The starting design was a 120-residue nanobody with no reliably modelled way of sitting on its target, an ATP-cone domain-containing protein from the Microgenomates group. None of these binders was made or assayed, so all structures and binding effects are computed.

Target sequence: MRGVYNVKKKSGMTEPFDRSKVAGGVVRAGGTAEIAEQVATEVEAWLPTAAVDETVEAEQIRLKVIEVLKQIDPATAASFEAFKKVAEAGGV

Starting nanobody: QVQLQESGGGLVQAGGSLRLSCAASGSTSNIYGMGWYRQAPGKEREQVAGIFNNGRTYYADSVKGRFTISRDNDTVYLQMNSLKPEDTAVYYCAAIVLASPGSSEAKAYWGQGTQVTVSS

Backbone model:
């Protein structure tokens, strides 16, 4: 039932799914460790339903994180989503 | 609208310290978090530290134990100790402002950046 999943980046490169990266992103957005773990767990549990040939796009994972966060901590969801906007504006 | 004004950058020898300040002004009542990012020439901007309205803080692994973020009202500080040449970068203050309390919508605001140069 539980499998090894890979993440395909925008670059086309793949890497093994690492739930600690999901949790880390949530913490960087201001989420508690408890919320970060809950999000990581829900994302990991969702992977089998989203994967094609055991692979999930990185963007799909990002959107799932936002979806889960919106249900349990909307403020952290907003912050997490805004981090992409901050990174994109950072070229100044 | 929120405006961010950084100060405190400069030239310092390795092992030295600097304290950056960032004052937020304007519509600041819904600031969810403030933080510091840095960008060295030819590199992507990276988050250095963050402080959020619930008291939580974040530090990049490369600065843990050396940098301390703090907040007093709408001013955020970054105390940088034991500076290394690899800390040389433009440091940007950023703020995440919620559309309303508890909202899932937010805007990000940036300061103009302040140069930190650490000589060996």
């Amino acid at each position: 039932m539980r499998g090894v999943y890979n993440v395909k980046k925008k670059s086309g490169m793949t890497e093994p799914f690492d739930r600690s990266k999901v949790a880390g992103g949530v913490v960087r957005a201001g989420g508690t460790a408890e919320i970060a773990e809950q999000v990581a767990t829900e994302v990991e549990a969702w992977l089998p339903t989203a994967a094609v040939d055991e692979t999930v796009e990185a963007e799909q994972i990002r959107l799932k994180v936002i979806e889960v966060l919106k249900q349990i901590d909307p403020a952290t969801a907003a912050s997490f989503e805004a981090f992409k906007k901050v990174a994109e504006a950072g070229g100044v | 609208q929120v405006q961010l004004q950084e100060s405190g950058g400069g030239l310092v020898q390795a092992g030295g310290s600097l304290r950056l300040s960032c004052a937020a002004s304007g519509s600041t009542s819904n600031i969810y978090g403030m933080g510091w990012y840095r960008q060295a020439p030819g590199k992507e901007r990276e988050q250095v530290a963050g402080i959020f309205n619930n008291g939580r803080t974040y530090y990049a692994d490369s600065v843990k134990g050396r940098f301390t973020i703090s907040r007093d009202n709408d001013t955020v500080y970054l105390q940088m100790n034991s500076l290394k040449p690899e800390d040389t970068a433009v440091y940007y203050c950023a703020a995440i402002v919620l559309a309303s309390p508890g909202s899932s919508e937010a805007k990000a605001y940036w300061g103009q950046g302040t140069q930190v140069t650490v000589s060996s």

Numbering runs sequentially along each chain, without an antibody numbering scheme. Mutations are always in the nanobody, and each candidate was compared with the working design, the best up to that point.

## Candidate 1: Leu98→Trp

Leu98→Trp in CDR3 reduced predicted binding. It replaced a branched aliphatic side chain with a much larger aromatic one. Neither version settled into a dependable pose, so the contacts could not explain the loss, and leucine stayed.

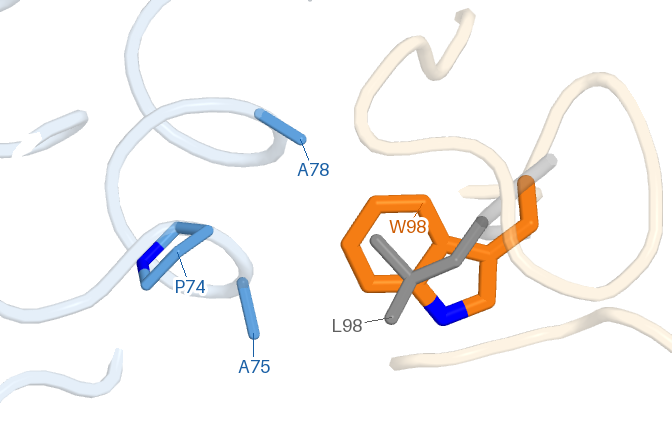
Leu98→Trp near target Pro74, Ala75 and Ala78, with the old side chain gray, the new one orange and target residues blue. These views use one predicted model apiece and draw its polar contacts as dashes; the text goes by what most predictions agree on, which may be fewer bonds.

## Candidate 2: Tyr32→Leu

With Tyr32→Leu in CDR1, computed binding went down. The mutation removed both the aromatic ring and its hydroxyl. Placement on the target remained uncertain, leaving no specific contact to blame, and tyrosine was retained.

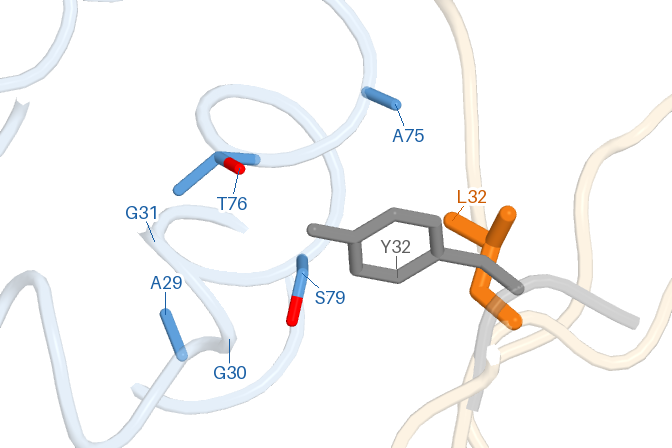
Tyr32→Leu with target Ala75, Thr76 and Ser79.

## Candidate 3: Ala106→Glu

Ala106→Glu underperformed in silico and was dropped. It added both length and negative charge to CDR3. Either could have been unwelcome, but without a reliable pose before or after, the cause stayed open.

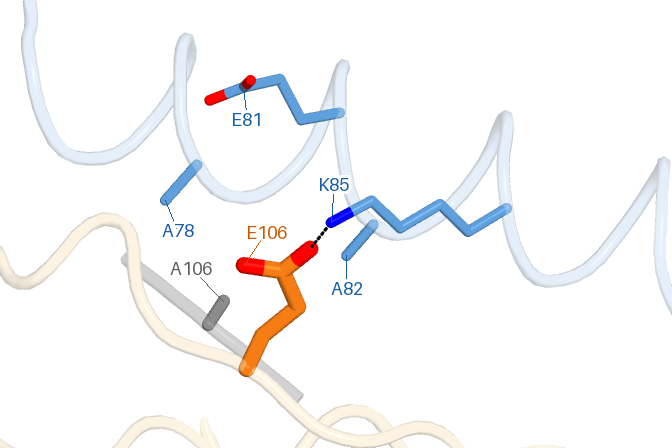
Ala106→Glu with target Ala78, Glu81, Ala82 and Lys85.

## Candidate 4: Glu105→Asp

Glu105→Asp left predicted binding essentially unchanged. This CDR3 mutation shortened the side chain while preserving its charge. The candidate could be placed on the target, but Asp105 only grazed target Ala78, and it was not carried forward.

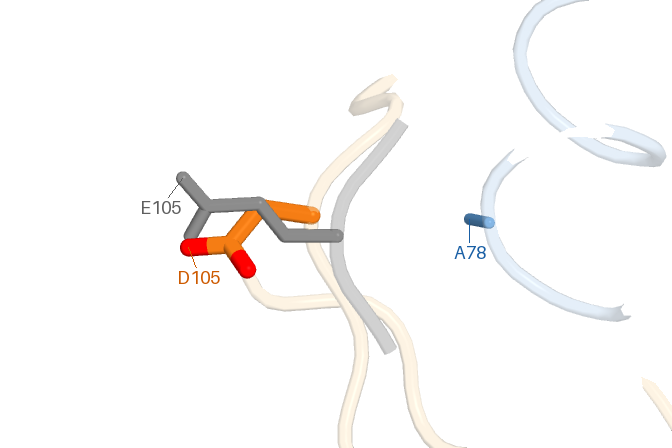
Glu105→Asp with target Ala78.

## Candidate 5: Ser104→Ala

Computed binding held about level with Ser104→Ala, also in CDR3. Where the serine had no dependable placement, the alanine lightly brushed target Pro74 and Ala78. Removing the hydroxyl offered no clear benefit, so the starting sequence remained the working design.

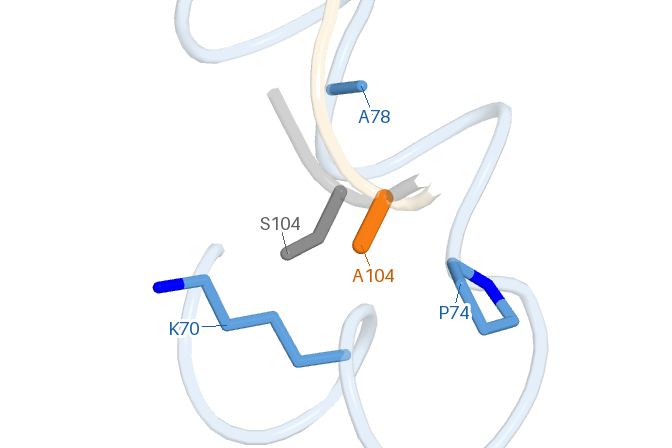
Ser104→Ala with target Lys70, Pro74 and Ala78.

## Candidate 6: Ile96→Thr

Ile96→Thr performed about the same in silico and was not kept. Threonine preserved the branched shape at this CDR3 position but was smaller and more polar. With both poses uncertain, the tie said little about what a seated interface would need here.

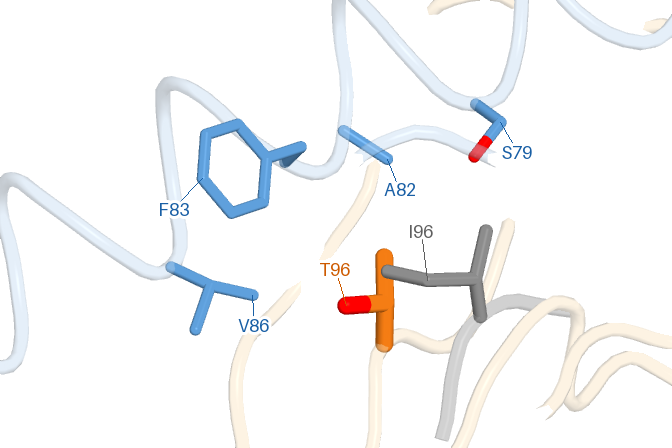
Ile96→Thr with target Ser79, Ala82, Phe83 and Val86.

## Candidate 7: Tyr32→Phe

Tyr32→Phe improved predicted binding and became the working design. The previously unsettled CDR1 residue now rested against Ala75, Thr76 and Ser79 on a target helix. Their short side chains plausibly left room for a flat ring to lie close. Since leucine had fared worse, this spot seemed to favor an aromatic ring without a polar tip, beyond simple hydrophobicity.

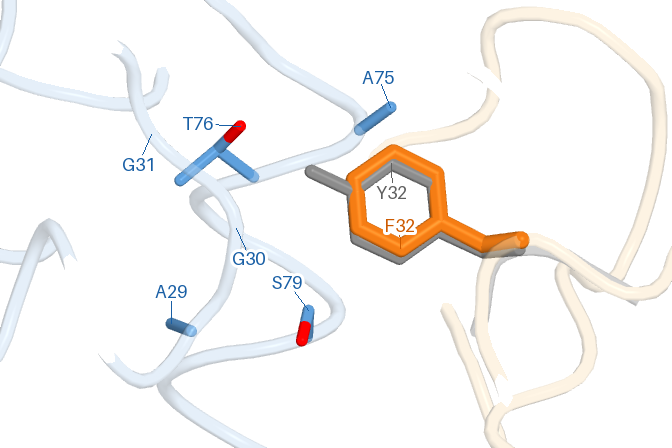
Tyr32→Phe with target Ala29, Gly30, Ala75, Thr76 and Ser79.

## Candidate 8: Ala106→Gly

Computed binding went up sharply with Ala106→Gly, which joined Phe32 in the working design. Ala106 had packed against target Ala78, whereas glycine made only glancing contact, so added packing here was not the explanation. Removing the methyl may have relieved crowding or let CDR3 adopt a backbone shape more accessible to glycine. Either reading fitted the earlier loss with glutamate.

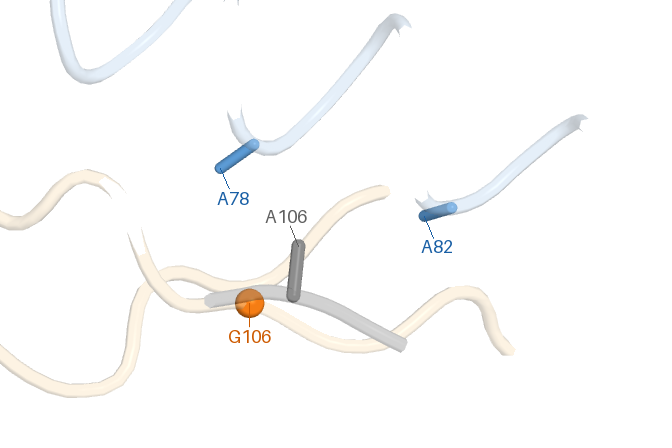
Ala106→Gly with target Ala78 and Ala82.

## Candidate 9: Asn53→Asp + Arg56→Thr

The CDR2 pair Asn53→Asp + Arg56→Thr outperformed the working design in silico, and both mutations were carried forward. Position 53 had no persistent target contact in either form. Arg56 had hydrogen-bonded to the backbone of target Gly30 and Gly31 and packed against Gly31 and Thr32. Threonine kept the Gly30 bond and Thr32 packing but gave up Gly31.

The contacts therefore did not explain the gain. A shorter, less flexible side chain or the more negative CDR2 might have helped, but neither mutation was tried alone.

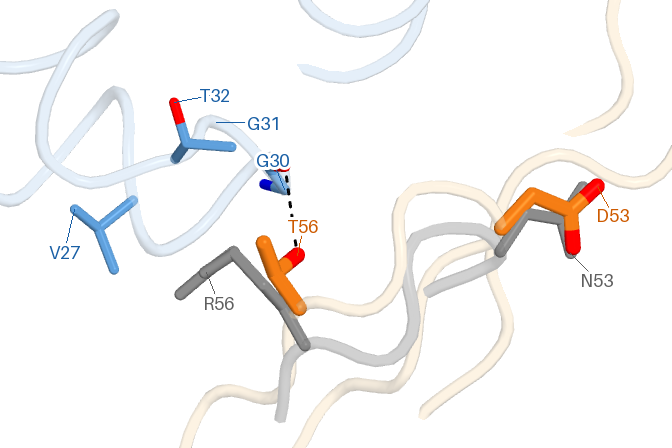
Asn53→Asp + Arg56→Thr with target Val27, Gly30, Gly31 and Thr32.

## Candidate 10: Gly102→Leu

Gly102→Leu was expected to reduce affinity and was set aside. Like glycine, the leucine only skimmed target Pro74. Elsewhere, nanobody Tyr58 gained a hydrogen bond to target Arg28, while nanobody Ala94 lost its packing against target Phe83. The added bulk may have altered CDR3 and disturbed the fit without finding a hydrophobic partner.

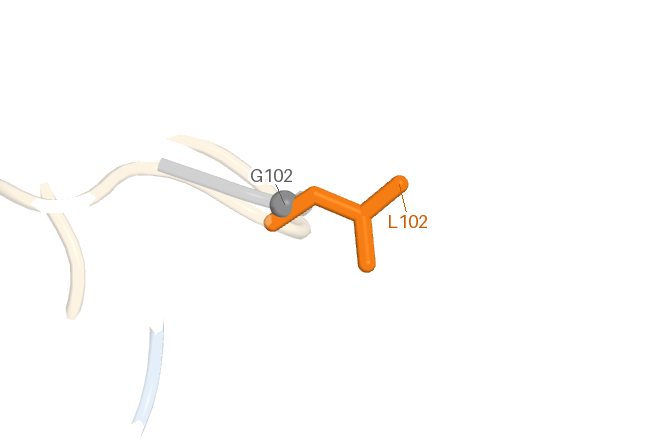
Gly102→Leu, with no target residue close enough to be drawn.

## Candidate 11: Thr56→Val

Predicted binding barely moved with Thr56→Val. Threonine's hydrogen bond to the target Gly30 backbone disappeared, and the similarly shaped valine packed against both Gly30 and Thr32. Either that bond contributed little or the packing compensated for it. Thr56 stayed in the working design.

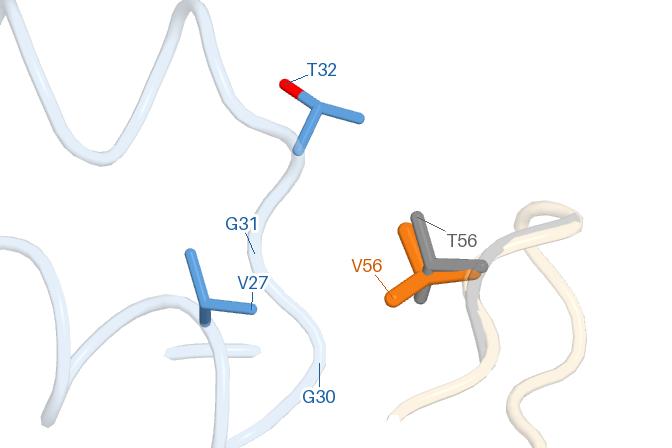
Thr56→Val with target Val27, Gly30, Gly31 and Thr32.

## Candidate 12: Phe32→Tyr + Gly106→Ala

Phe32→Tyr + Gly106→Ala, a return to the starting residues at both positions, greatly reduced predicted binding and was rejected. Tyr32 still lay against target Ala75 and Ser79, but hydrogen-bonded to Thr76 where phenylalanine had packed. Ala106 again packed against target Ala78, and nanobody Ala108 lost contact with target Phe83.

The loss could not be divided between the mutations, though it agreed with their separate comparisons earlier. A new hydrogen bond and closer local packing did not guarantee a better overall fit.

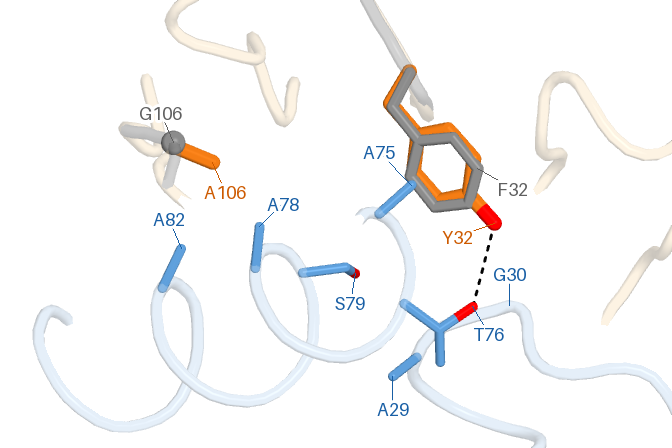
Phe32→Tyr + Gly106→Ala with target Ala75, Thr76, Ala78, Ser79 and Ala82.

## Candidate 13: Ser103→Arg

Ser103→Arg in CDR3 lowered computed binding, so serine was kept. Both residues made only marginal contact with target Pro74, Ala75 and Ala78. That nonpolar patch offered no partner for a long, charged side chain, although the unchanged contacts gave no direct explanation for the loss.

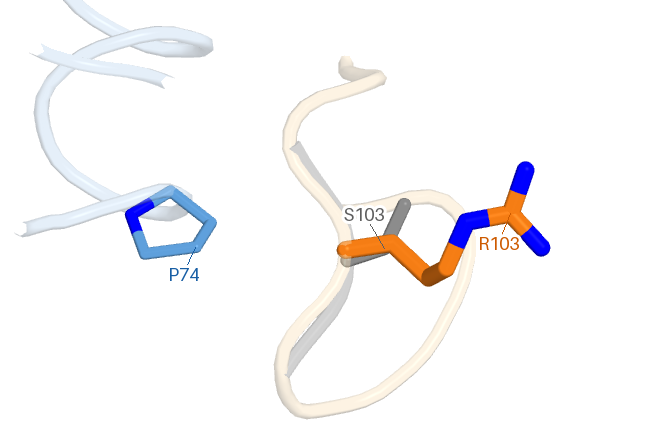
Ser103→Arg with target Pro74.

## Candidate 14: Phe52→Leu + Lys107→Arg

Phe52→Leu + Lys107→Arg badly underperformed in silico, and neither mutation was adopted. Phe52 in CDR2 had packed against target Ala29 and Gly30, while Lys107 in CDR3 had only brushed target Ala82. The candidate no longer had a reliable pose. Losing the ring seemed the likelier cause, but the pairing left that unproven.

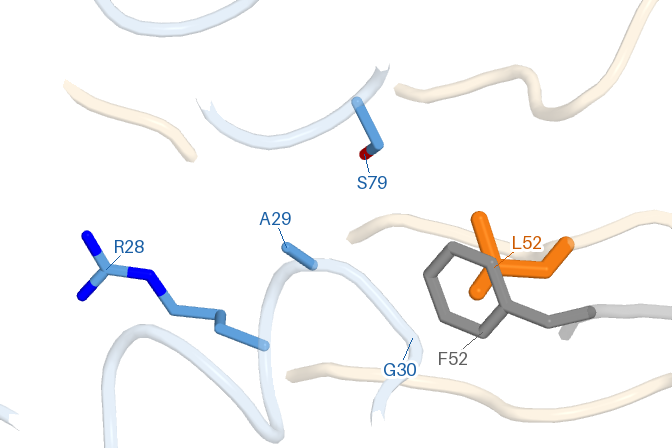
Phe52→Leu with target Arg28, Ala29, Gly30 and Ser79.

## Candidate 15: Phe52→His

Predicted binding was reduced by Phe52→His. Histidine preserved the packing against target Ala29 and Gly30 and added a hydrogen bond to the Ala29 backbone. That bond apparently did not compensate for a smaller, more polar ring, which can be costlier to take out of water. Phenylalanine remained.

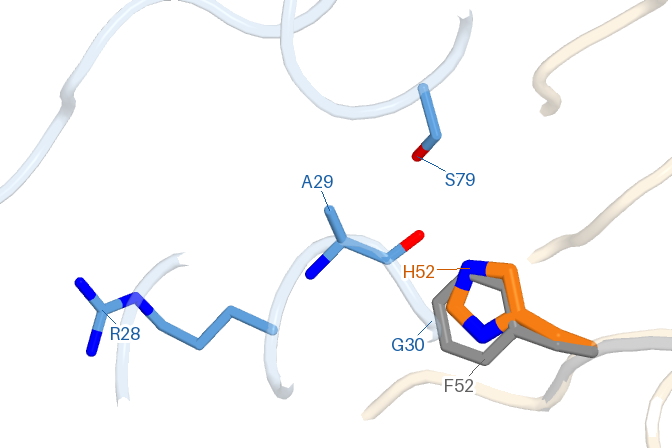
Phe52→His with target Arg28, Ala29, Gly30 and Ser79.

## Candidate 16: Tyr58→Arg

With Tyr58→Arg in CDR2, computed binding fell steeply. Tyrosine had packed against target Arg28, a natural partner for an aromatic face. The mutation removed that ring and probably brought positive charges together. The pose became uncertain, and the candidate was discarded.

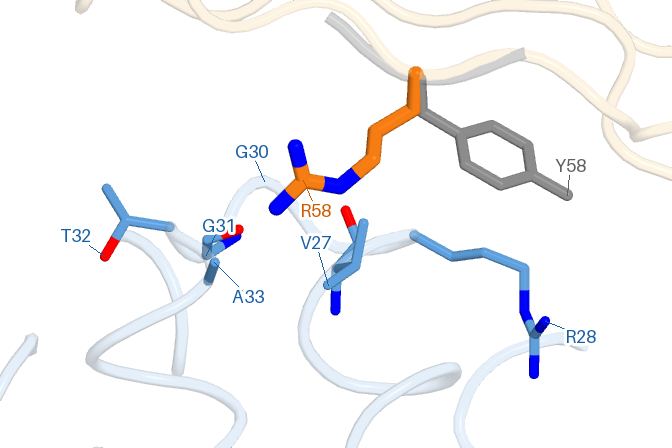
Tyr58→Arg laid onto the earlier design's pose, with target Val27, Arg28, Gly30 and Thr32.

## Candidate 17: Phe52→Ser

Phe52→Ser was expected to reduce affinity substantially and was not kept. Serine touched target Gly30 and hydrogen-bonded to its backbone, but no longer covered Ala29. The pose shifted, and nanobody Thr56 lost its bond to target Gly30 and its packing against target Thr32. This suggested that the ring also helped hold neighboring CDR2 residues in position.

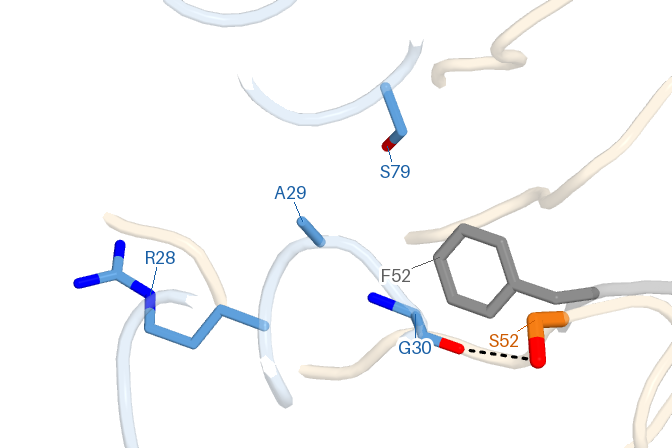
Phe52→Ser with target Arg28, Ala29, Gly30 and Ser79.

## Candidate 18: Phe52→Met + Ile96→Ala

Computed binding dropped heavily for Phe52→Met + Ile96→Ala. Phe52 had covered target Ala29 and Gly30, and Ile96 had packed against target Ala78, Ser79 and Phe83. With a flexible chain replacing the ring and a methyl replacing the isoleucine, no dependable pose remained. Either mutation or both could have been responsible, and the working design stood.

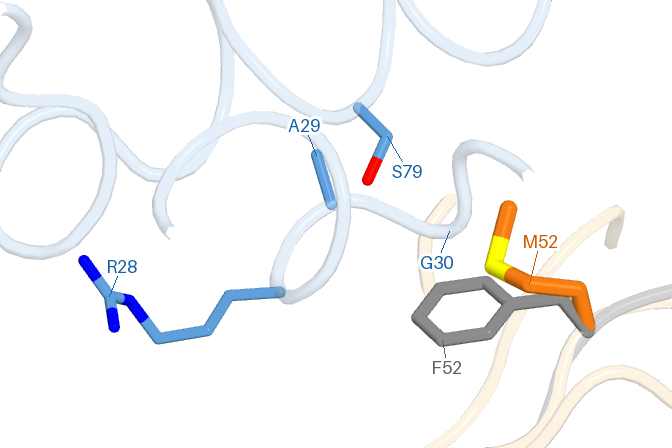
Phe52→Met laid onto the earlier design's pose, with target Arg28, Ala29, Gly30 and Ser79.

## Candidate 19: Phe52→Asp

Phe52→Asp fell far behind the working design in silico and was rejected. The packing against target Ala29 and Gly30 gave way to an uncertain pose. A short, charged side chain was probably a poor cover for a methyl group and exposed backbone. Taken together, the variants at position 52 pointed to a preference for a broad, nonpolar ring.

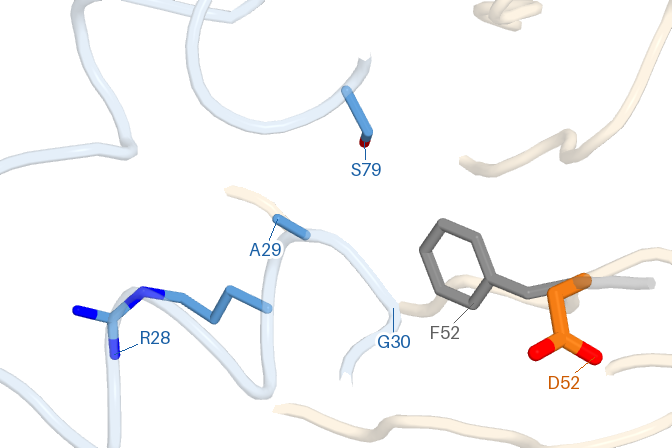
Phe52→Asp laid onto the earlier design's pose, with target Arg28, Ala29, Gly30 and Ser79.

## The resulting design and what the target favors

The best design overall was candidate 9, carrying Tyr32→Phe + Asn53→Asp + Arg56→Thr + Ala106→Gly. Its predicted binding was far better than that of the start, and its interface was modelled with confidence.

Final nanobody: QVQLQESGGGLVQAGGSLRLSCAASGSTSNIFGMGWYRQAPGKEREQVAGIFDNGTTYYADSVKGRFTISRDNDTVYLQMNSLKPEDTAVYYCAAIVLASPGSSEGKAYWGQGTQVTVSS

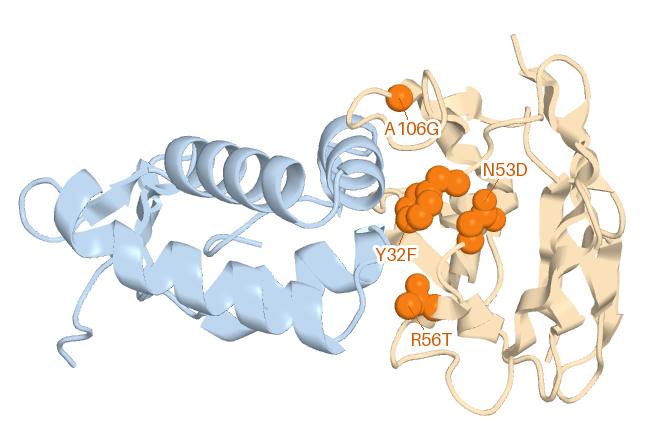
The whole final complex, with the target pale blue, the nanobody pale orange and the side chains that differ from the start as orange spheres.

The modelled interface covered two target regions. Along the stretch from Arg28 to Thr32, nanobody Phe52 lay over Ala29 and Gly30, and Asn54 and Thr56 hydrogen-bonded to the Gly30 backbone. Tyr58 and framework Gln47 packed against target Arg28, with Gln47 also bonding to its backbone. Here the predictions favored phenylalanine at 52, tyrosine over arginine at 58, and a compact branched residue at 56, where threonine and valine did about equally well.

On the helical face, nanobody Phe32 covered target Ala75, Thr76 and Ser79, Leu98 met Ala75, Ser104 met Lys70 and Pro74, and Ile96 reached Ala78, Ser79 and Phe83. Target Phe83, just beyond the helix, also contacted nanobody Ala94 and Ala108 and framework Tyr37 and Trp110. The predictions favored phenylalanine at 32 and glycine at 106, and were consistent with keeping hydrophobic packing around Phe83. Nanobody Glu105 remained close to the like-charged target Glu81, a possible liability, though no candidate removed that charge.

The predictions argued against added bulk at nanobody positions 98, 102, 103 and 106, positive charge facing target Arg28, and trading nonpolar ring contacts for hydrogen bonds. Overall, they favored flat aromatic side chains over the target's small residues, with a compact, glycine-containing CDR3 stretch beside the helix.